Client: The target is molybdopterin synthase subunit MoaD, from Pseudomonadota.

Target sequence: MSIRVVVPGQLFSYTDGQSRLVAEGATLGEVLEDLDRRHPGLRFRVIDEHGEIRPHVRFFINHQPALALSRALADGDELLVVGALSGG

Starting binder: MPGLTPEERKLFRLVINVMRQLRDSPGFDTSAQVADGAKEFVKGVTKDPDLRRKAFRLIDELA

Co-folded model of the target and the binder:
Amino acid sequence: MSIRVVVPGQLFSYTDGQSRLVAEGATLGEVLEDLDRRHPGLRFRVIDEHGEIRPHVRFFINHQPALALSRALADGDELLVVGALSGG
Amino acid sequence: MPGLTPEERKLFRLVINVMRQLRDSPGFDTSAQVADGAKEFVKGVTKDPDLRRKAFRLIDELA
């Protein structure tokens, strides 16, 4: 499934300055893994080494909160990543 | 006015930045949608009821 993704400016160093990206996956977790393949290092900025969403990061799918990596996505869905990311 | 703690100032700056991110995003077209999204962010950042109350008040004013 092709998913449009919007990321905050703190992640632009991983995306060549792009705020709007494309990724493939059937769940939030799969999309984030595909984003990391396309943009190495990006997943770790939003998911920690234990596989949990970082406290200052939130995901919205079609403007609804997505609270788990198992959250299903449908074709044409949009993923918004928001957060206050600093150092690390 | 009661002194704003460094913690409160930091949270308020995060909220302002997140609201800007939401306003620039597809599907967050109304003030209510932006406010709801920002409140979800605050719930993820802190469980302190006083900080939540102050941040929610700011969100409602800025939305």

Consultant: All structures and binding effects here are computed predictions, not laboratory measurements.

Client: Is the binder likely to gain or lose affinity with G37A?

Consultant: Likely neither; predicted affinity holds. G37, in the binder's second helix, only grazes target F60. Alanine adds a methyl group that rests against that ring, but the hydrogen bond from binder G44's backbone to target R58 disappears, so gain and loss may cancel. The starting design remains the incumbent, our best so far.

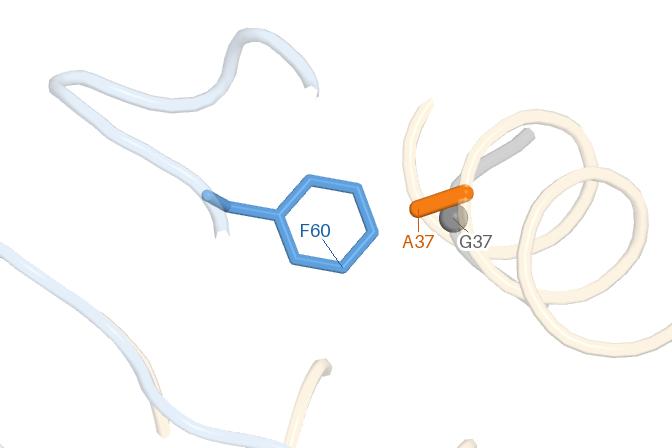
G37A beside target F60, with the old side chain gray, the new one orange and target residues blue. Only one of the repeated predictions is pictured each time, with dashes for its possible hydrogen bonds; the description keeps to bonds found in a majority of the models.

Client: Does the binder attach better after L22K?

Consultant: No, it is predicted to attach less well. L22, in the first helix, lightly touches target F60, L80 and V82. The lysine candidate cannot be placed reliably, perhaps because a charge suits those greasy neighbours poorly. L22 stays.

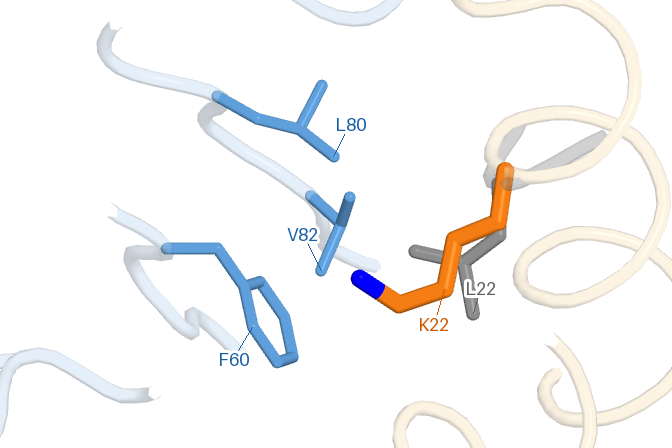
L22K overlaid on the earlier design's pose, with target F60, L80 and V82.

Client: How would binding shift with L14E/R20E/F28Y?

Consultant: It is expected to strengthen, making this the incumbent. In the first helix, E14 keeps leucine's contact with target A84, while position 20 has no steady partner before or after. In the loop, Y28 keeps target H63 and L80 but leaves F60. Binder V18 and Q21 gain contacts with target G83 and P8 respectively, and binder G27's backbone now hydrogen-bonds to target H63. Since the mutations arrive together, none can take the credit.

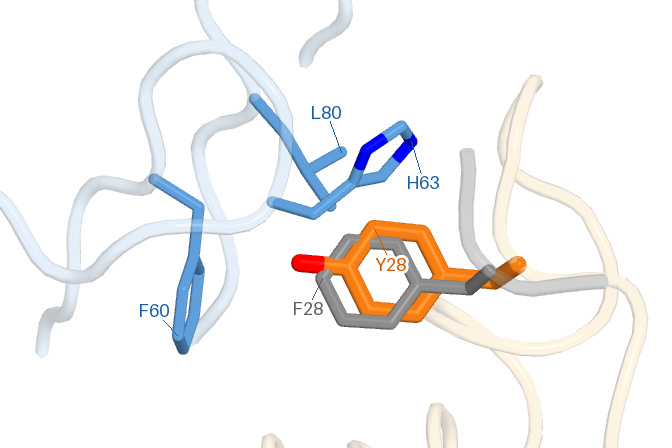
F28Y with target F60, H63 and L80.

Client: Assess whether L22D is likely to gain or lose affinity.

Consultant: It is predicted to lose a great deal. The incumbent's L22 lies against target V82, whereas the aspartate candidate has no dependable placement. Both charges fare poorly here, suggesting that this nonpolar patch cannot repay the cost of stripping water from a charged group. We keep leucine.

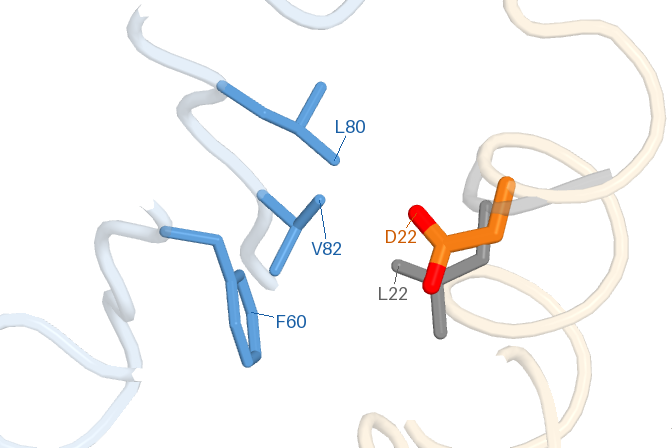
L22D overlaid on the earlier design's pose, with target F60, L80 and V82.

Client: Could you say whether Q33F makes it attach better?

Consultant: Yes, the prediction is better attachment. Q33, in the second helix, has no steady target contact, while phenylalanine nestles against target F60, H63 and L80. Covering that largely nonpolar surface with a ring plausibly outweighs the lost contact between binder E40 and target F60. This candidate becomes the incumbent.

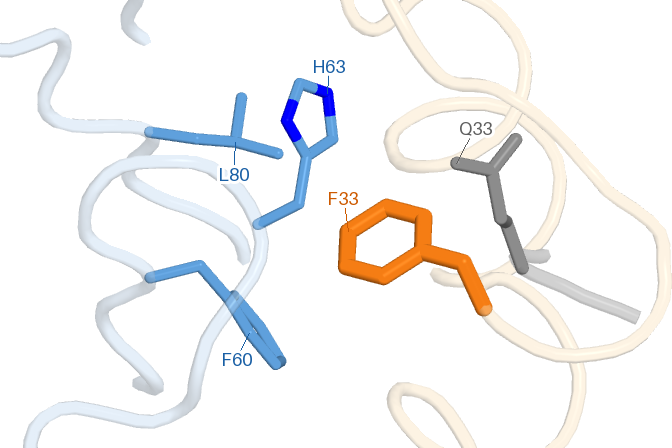
Q33F with target F60, H63 and L80.

Client: What happens to binding with V18T?

Consultant: It is predicted to weaken sharply. V18, in the first helix, sits against target V82 and G83; threonine merely brushes V82. Binder N17 also loses its hydrogen bond to target Q10, and binder P26 its contact with target V6. Threonine is about valine's size, so its polar hydroxyl is the likely problem. V18 stays.

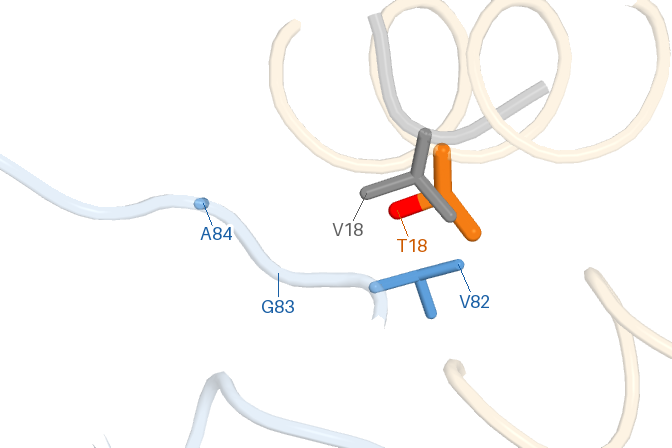
V18T with target V82, G83 and A84.

Client: Would Q21N/Y28S gain or lose affinity?

Consultant: A large loss is predicted. In the incumbent's first helix, Q21 contacts target P8 and V82 and hydrogen-bonds to the backbone of target G83, while the loop's Y28 meets target H63. Both replacements are shorter and may fall short of those partners, but the candidate has no reliable placement and their effects cannot be separated. Neither is kept.

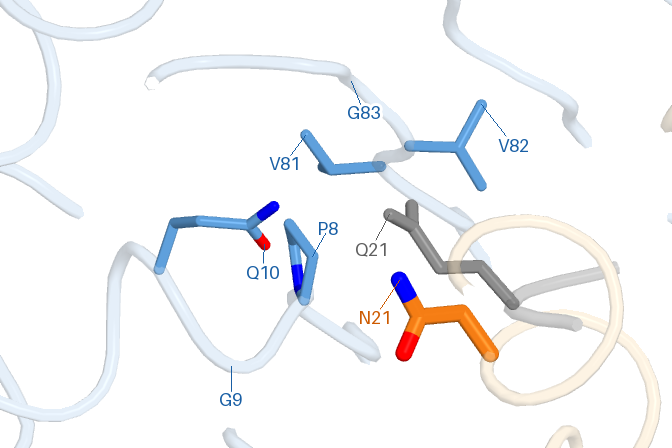
Q21N with target P8, G9, Q10, V81, V82 and G83.

Client: Does it attach better with Q21A alone?

Consultant: No, it is expected to attach far less well, and no convincing bound arrangement emerges. Alanine has neither glutamine's reach toward target P8 and V82 nor its amide for bonding to target G83. That suggests Q21 matters in its own right, and the incumbent stands.

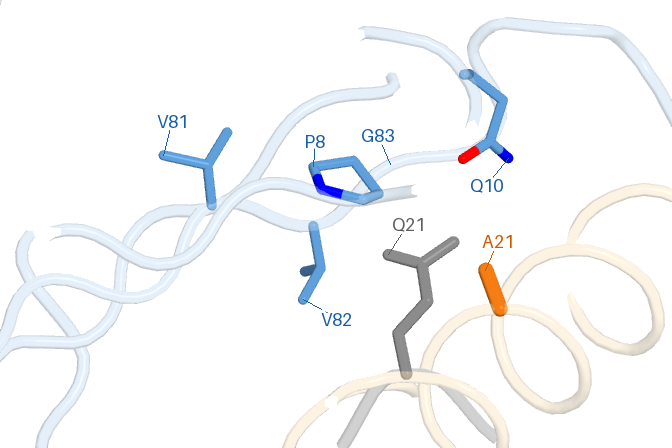
Q21A with target P8, Q10, V81, V82 and G83.

Client: How would binding shift if the binder took on Q21W?

Consultant: Modelled binding weakens. Tryptophan spreads over target V6, V7, P8 and L80, giving up the V82 contact and G83 hydrogen bond. Binder P26 and Y28 gain hydrogen bonds to target R20 and E78, and binder E40 regains target F60. However, binder N17, V18 and L22 lose their respective holds on target Q10, G83 and V82. The bulky ring seems to rearrange the interface without replacing what glutamine supplies, so Q21 stays.

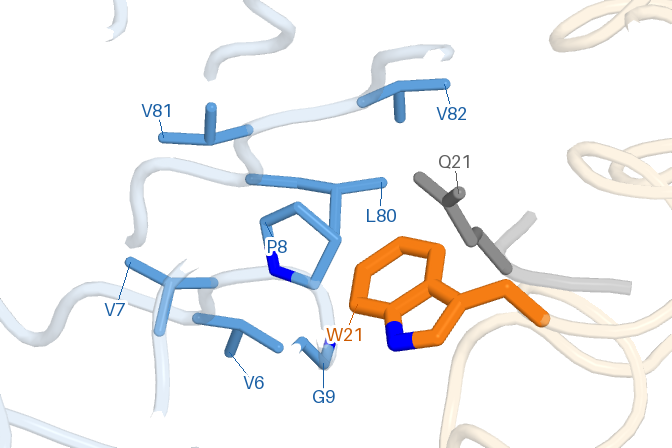
Q21W with target V6, V7, P8, L80 and their neighbours.

Client: Is Q21E likely to gain or lose affinity?

Consultant: It is predicted to lose heavily, with no trustworthy placement. Glutamate has nearly glutamine's shape, but it is charged and its side chain cannot donate a hydrogen bond. I infer that the target backbone around G83 favors a neutral amide at glutamine's reach. The incumbent is unchanged.

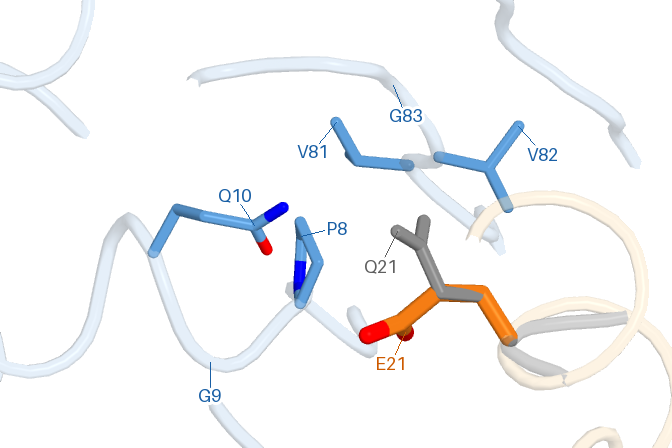
Q21E overlaid on the earlier design's pose, with target P8, G9, Q10, V81, V82 and G83.

Client: Does the binder attach better after Q21E/F41A?

Consultant: No, computed attachment is far poorer than the incumbent's, and the placement is again uncertain. Besides changing Q21, this removes the second helix's F41 ring, which lies against target H56 and A84. Q21E already does badly alone, so we cannot tell what F41A costs. Both are dropped.

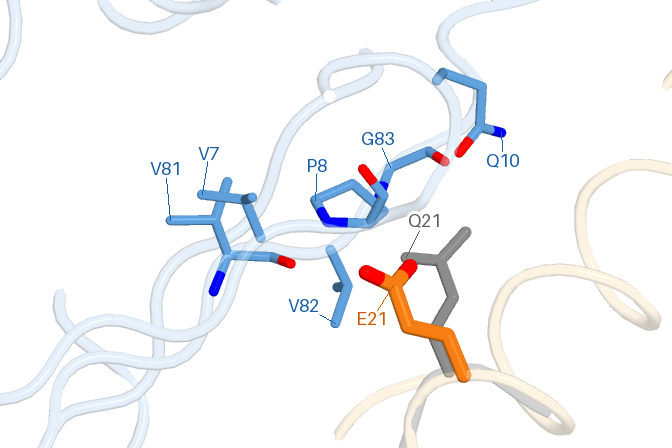
Q21E from Q21E/F41A overlaid on the earlier design's pose, with target V7, P8, Q10, V81, V82 and G83.

Client: How would G37A shift binding in the present incumbent?

Consultant: It is predicted to strengthen greatly, giving a new incumbent. Alanine again turns a glancing touch on target F60 into close packing. This time hydrogen bonds also form from binder Q21 to target V81's backbone, binder P26's backbone to target R20, and binder Y28 to target E78. Binder N17, V18 and Q21 lose their links to target Q10, G83 and V82 respectively.

The same mutation is neutral in the starting design, so its value depends on the mutations adopted since. Binder F33, which also meets target F60, is a plausible partner, though no candidate isolates that pairing.

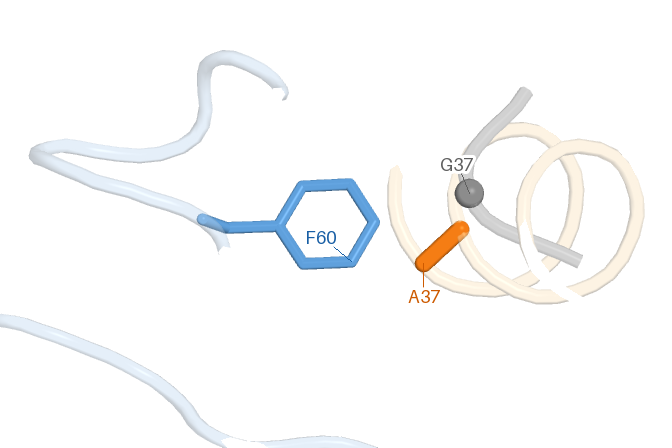
G37A with target F60.

Client: Assess whether D36L gains or loses affinity.

Consultant: Probably neither; predicted affinity is about the same. D36, in the second helix, has no steady partner, and leucine only skims target H63, apparently too lightly to matter here. The incumbent keeps D36.

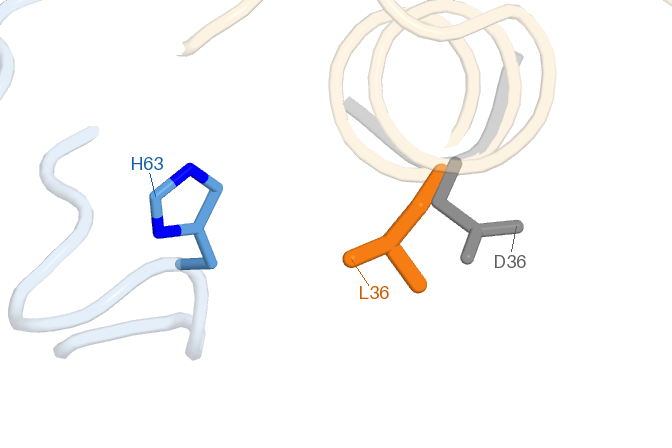
D36L with target H63.

Client: Would F33L/A37G/K43L attach better?

Consultant: No, it is predicted to attach less well. All three lie in the second helix. L33 keeps target H63 but loses F60 and L80, G37 only grazes target F60, and position 43 stays at the fringe of target R58. Binder Q21 switches its hydrogen bond from target V81 back to G83, and binder V18 and Q21 regain their earlier packing, but the loop's bonds to target R20 and E78 vanish. Thinner coverage of target F60 is a plausible cause, though no single mutation can be blamed. The incumbent stands.

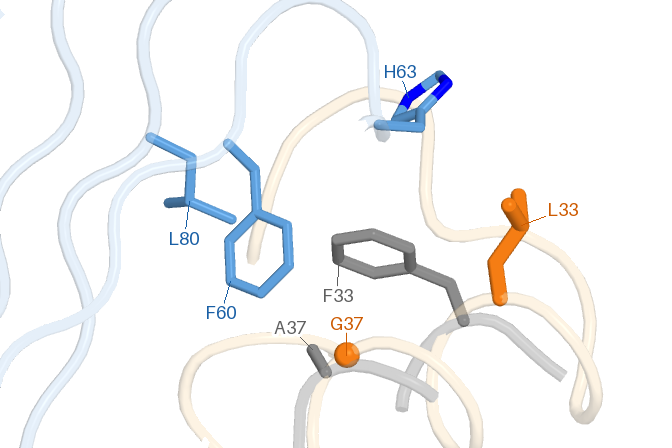
F33L/A37G with target F60, H63 and L80.

Client: How would binding shift with S25T/D36L?

Consultant: It is expected to strengthen, and this becomes the incumbent. In the loop, T25 brushes target V6 and R20 just as serine does, while L36 again skims target H63. Since D36L alone is neutral, S25T appears to contribute, by itself or together with L36. The contacts do not explain the gain.

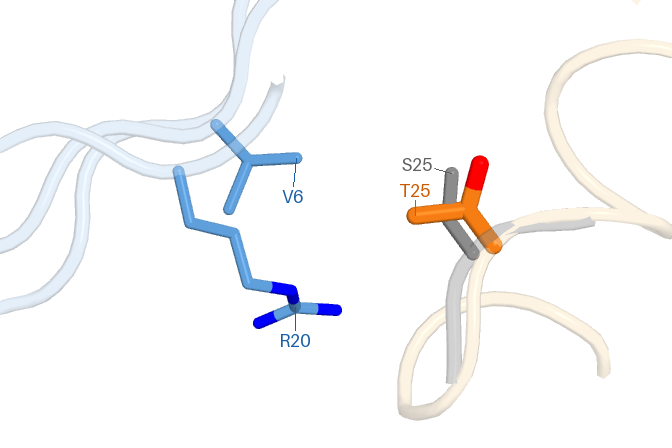
S25T with target V6 and R20.

Client: Is L22V/Y28G/F33Y likely to gain or lose affinity?

Consultant: The prediction is a large loss. Binder V22 touches target L80 and V82 as lightly as leucine does, and Y33 keeps phenylalanine's partners. G28, however, gives up tyrosine's packing against target H63, E78 and L80 and its hydrogen bond to E78. Binder P26's bond to target R20 also goes, although binder V18 and T25 gain contacts with target G83 and L80. Losing the loop's ring is the most visible explanation, but the other mutations may contribute. None is kept.

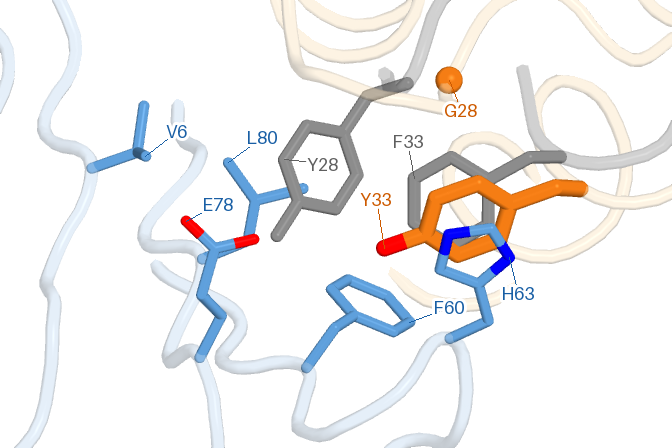
Y28G/F33Y with target V6, F60, H63, E78 and L80.

Client: Which design is best overall?

Consultant: The incumbent carrying L14E/R20E/S25T/F28Y/Q33F/D36L/G37A. It is predicted to bind far better than the start, with a confidently modelled interface.

Final binder: MPGLTPEERKLFREVINVMEQLRDTPGYDTSAFVALAAKEFVKGVTKDPDLRRKAFRLIDELA

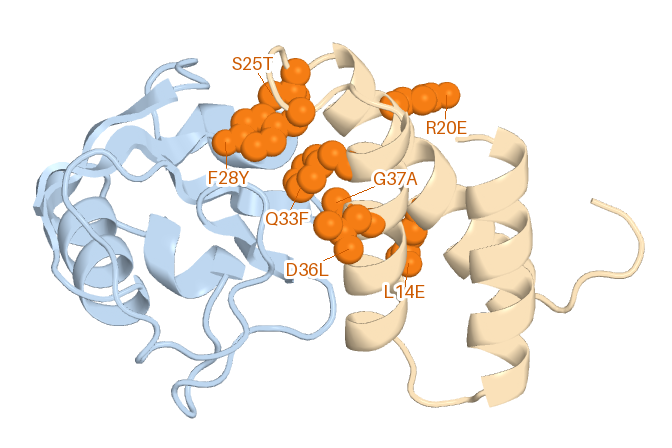
The final complex, with the target pale blue, the binder pale orange and side chains that differ from the start as orange spheres.

Client: What does this target want from a binder?

Consultant: The predictions favor nonpolar cover over the target's strands around F60, L80 and V82, with hydrogen bonds nearby. In the binder's second helix, that means an aromatic F33 against target F60, H63 and L80, together with a small A37 against F60. Binder E40 meets target F60 and P65, and binder F41 and V45 meet target H56, though their individual worth is untested.

In the loop, they favor Y28, whose ring covers target H63 and L80 and which hydrogen-bonds to target E78. The backbones of binder P26 and G27 add bonds to target R20 and H63.

In the first helix, they favor nonpolar V18 and L22 near target V82, and glutamine at 21 beside target P8, where every replacement tried fares worse. They argue against a polar side chain at 18, a charge at 22, and anything shorter, bulkier or acidic at 21. Shrinking the rings at 28 and 33 also looks unfavorable, though that evidence comes only from combined mutations.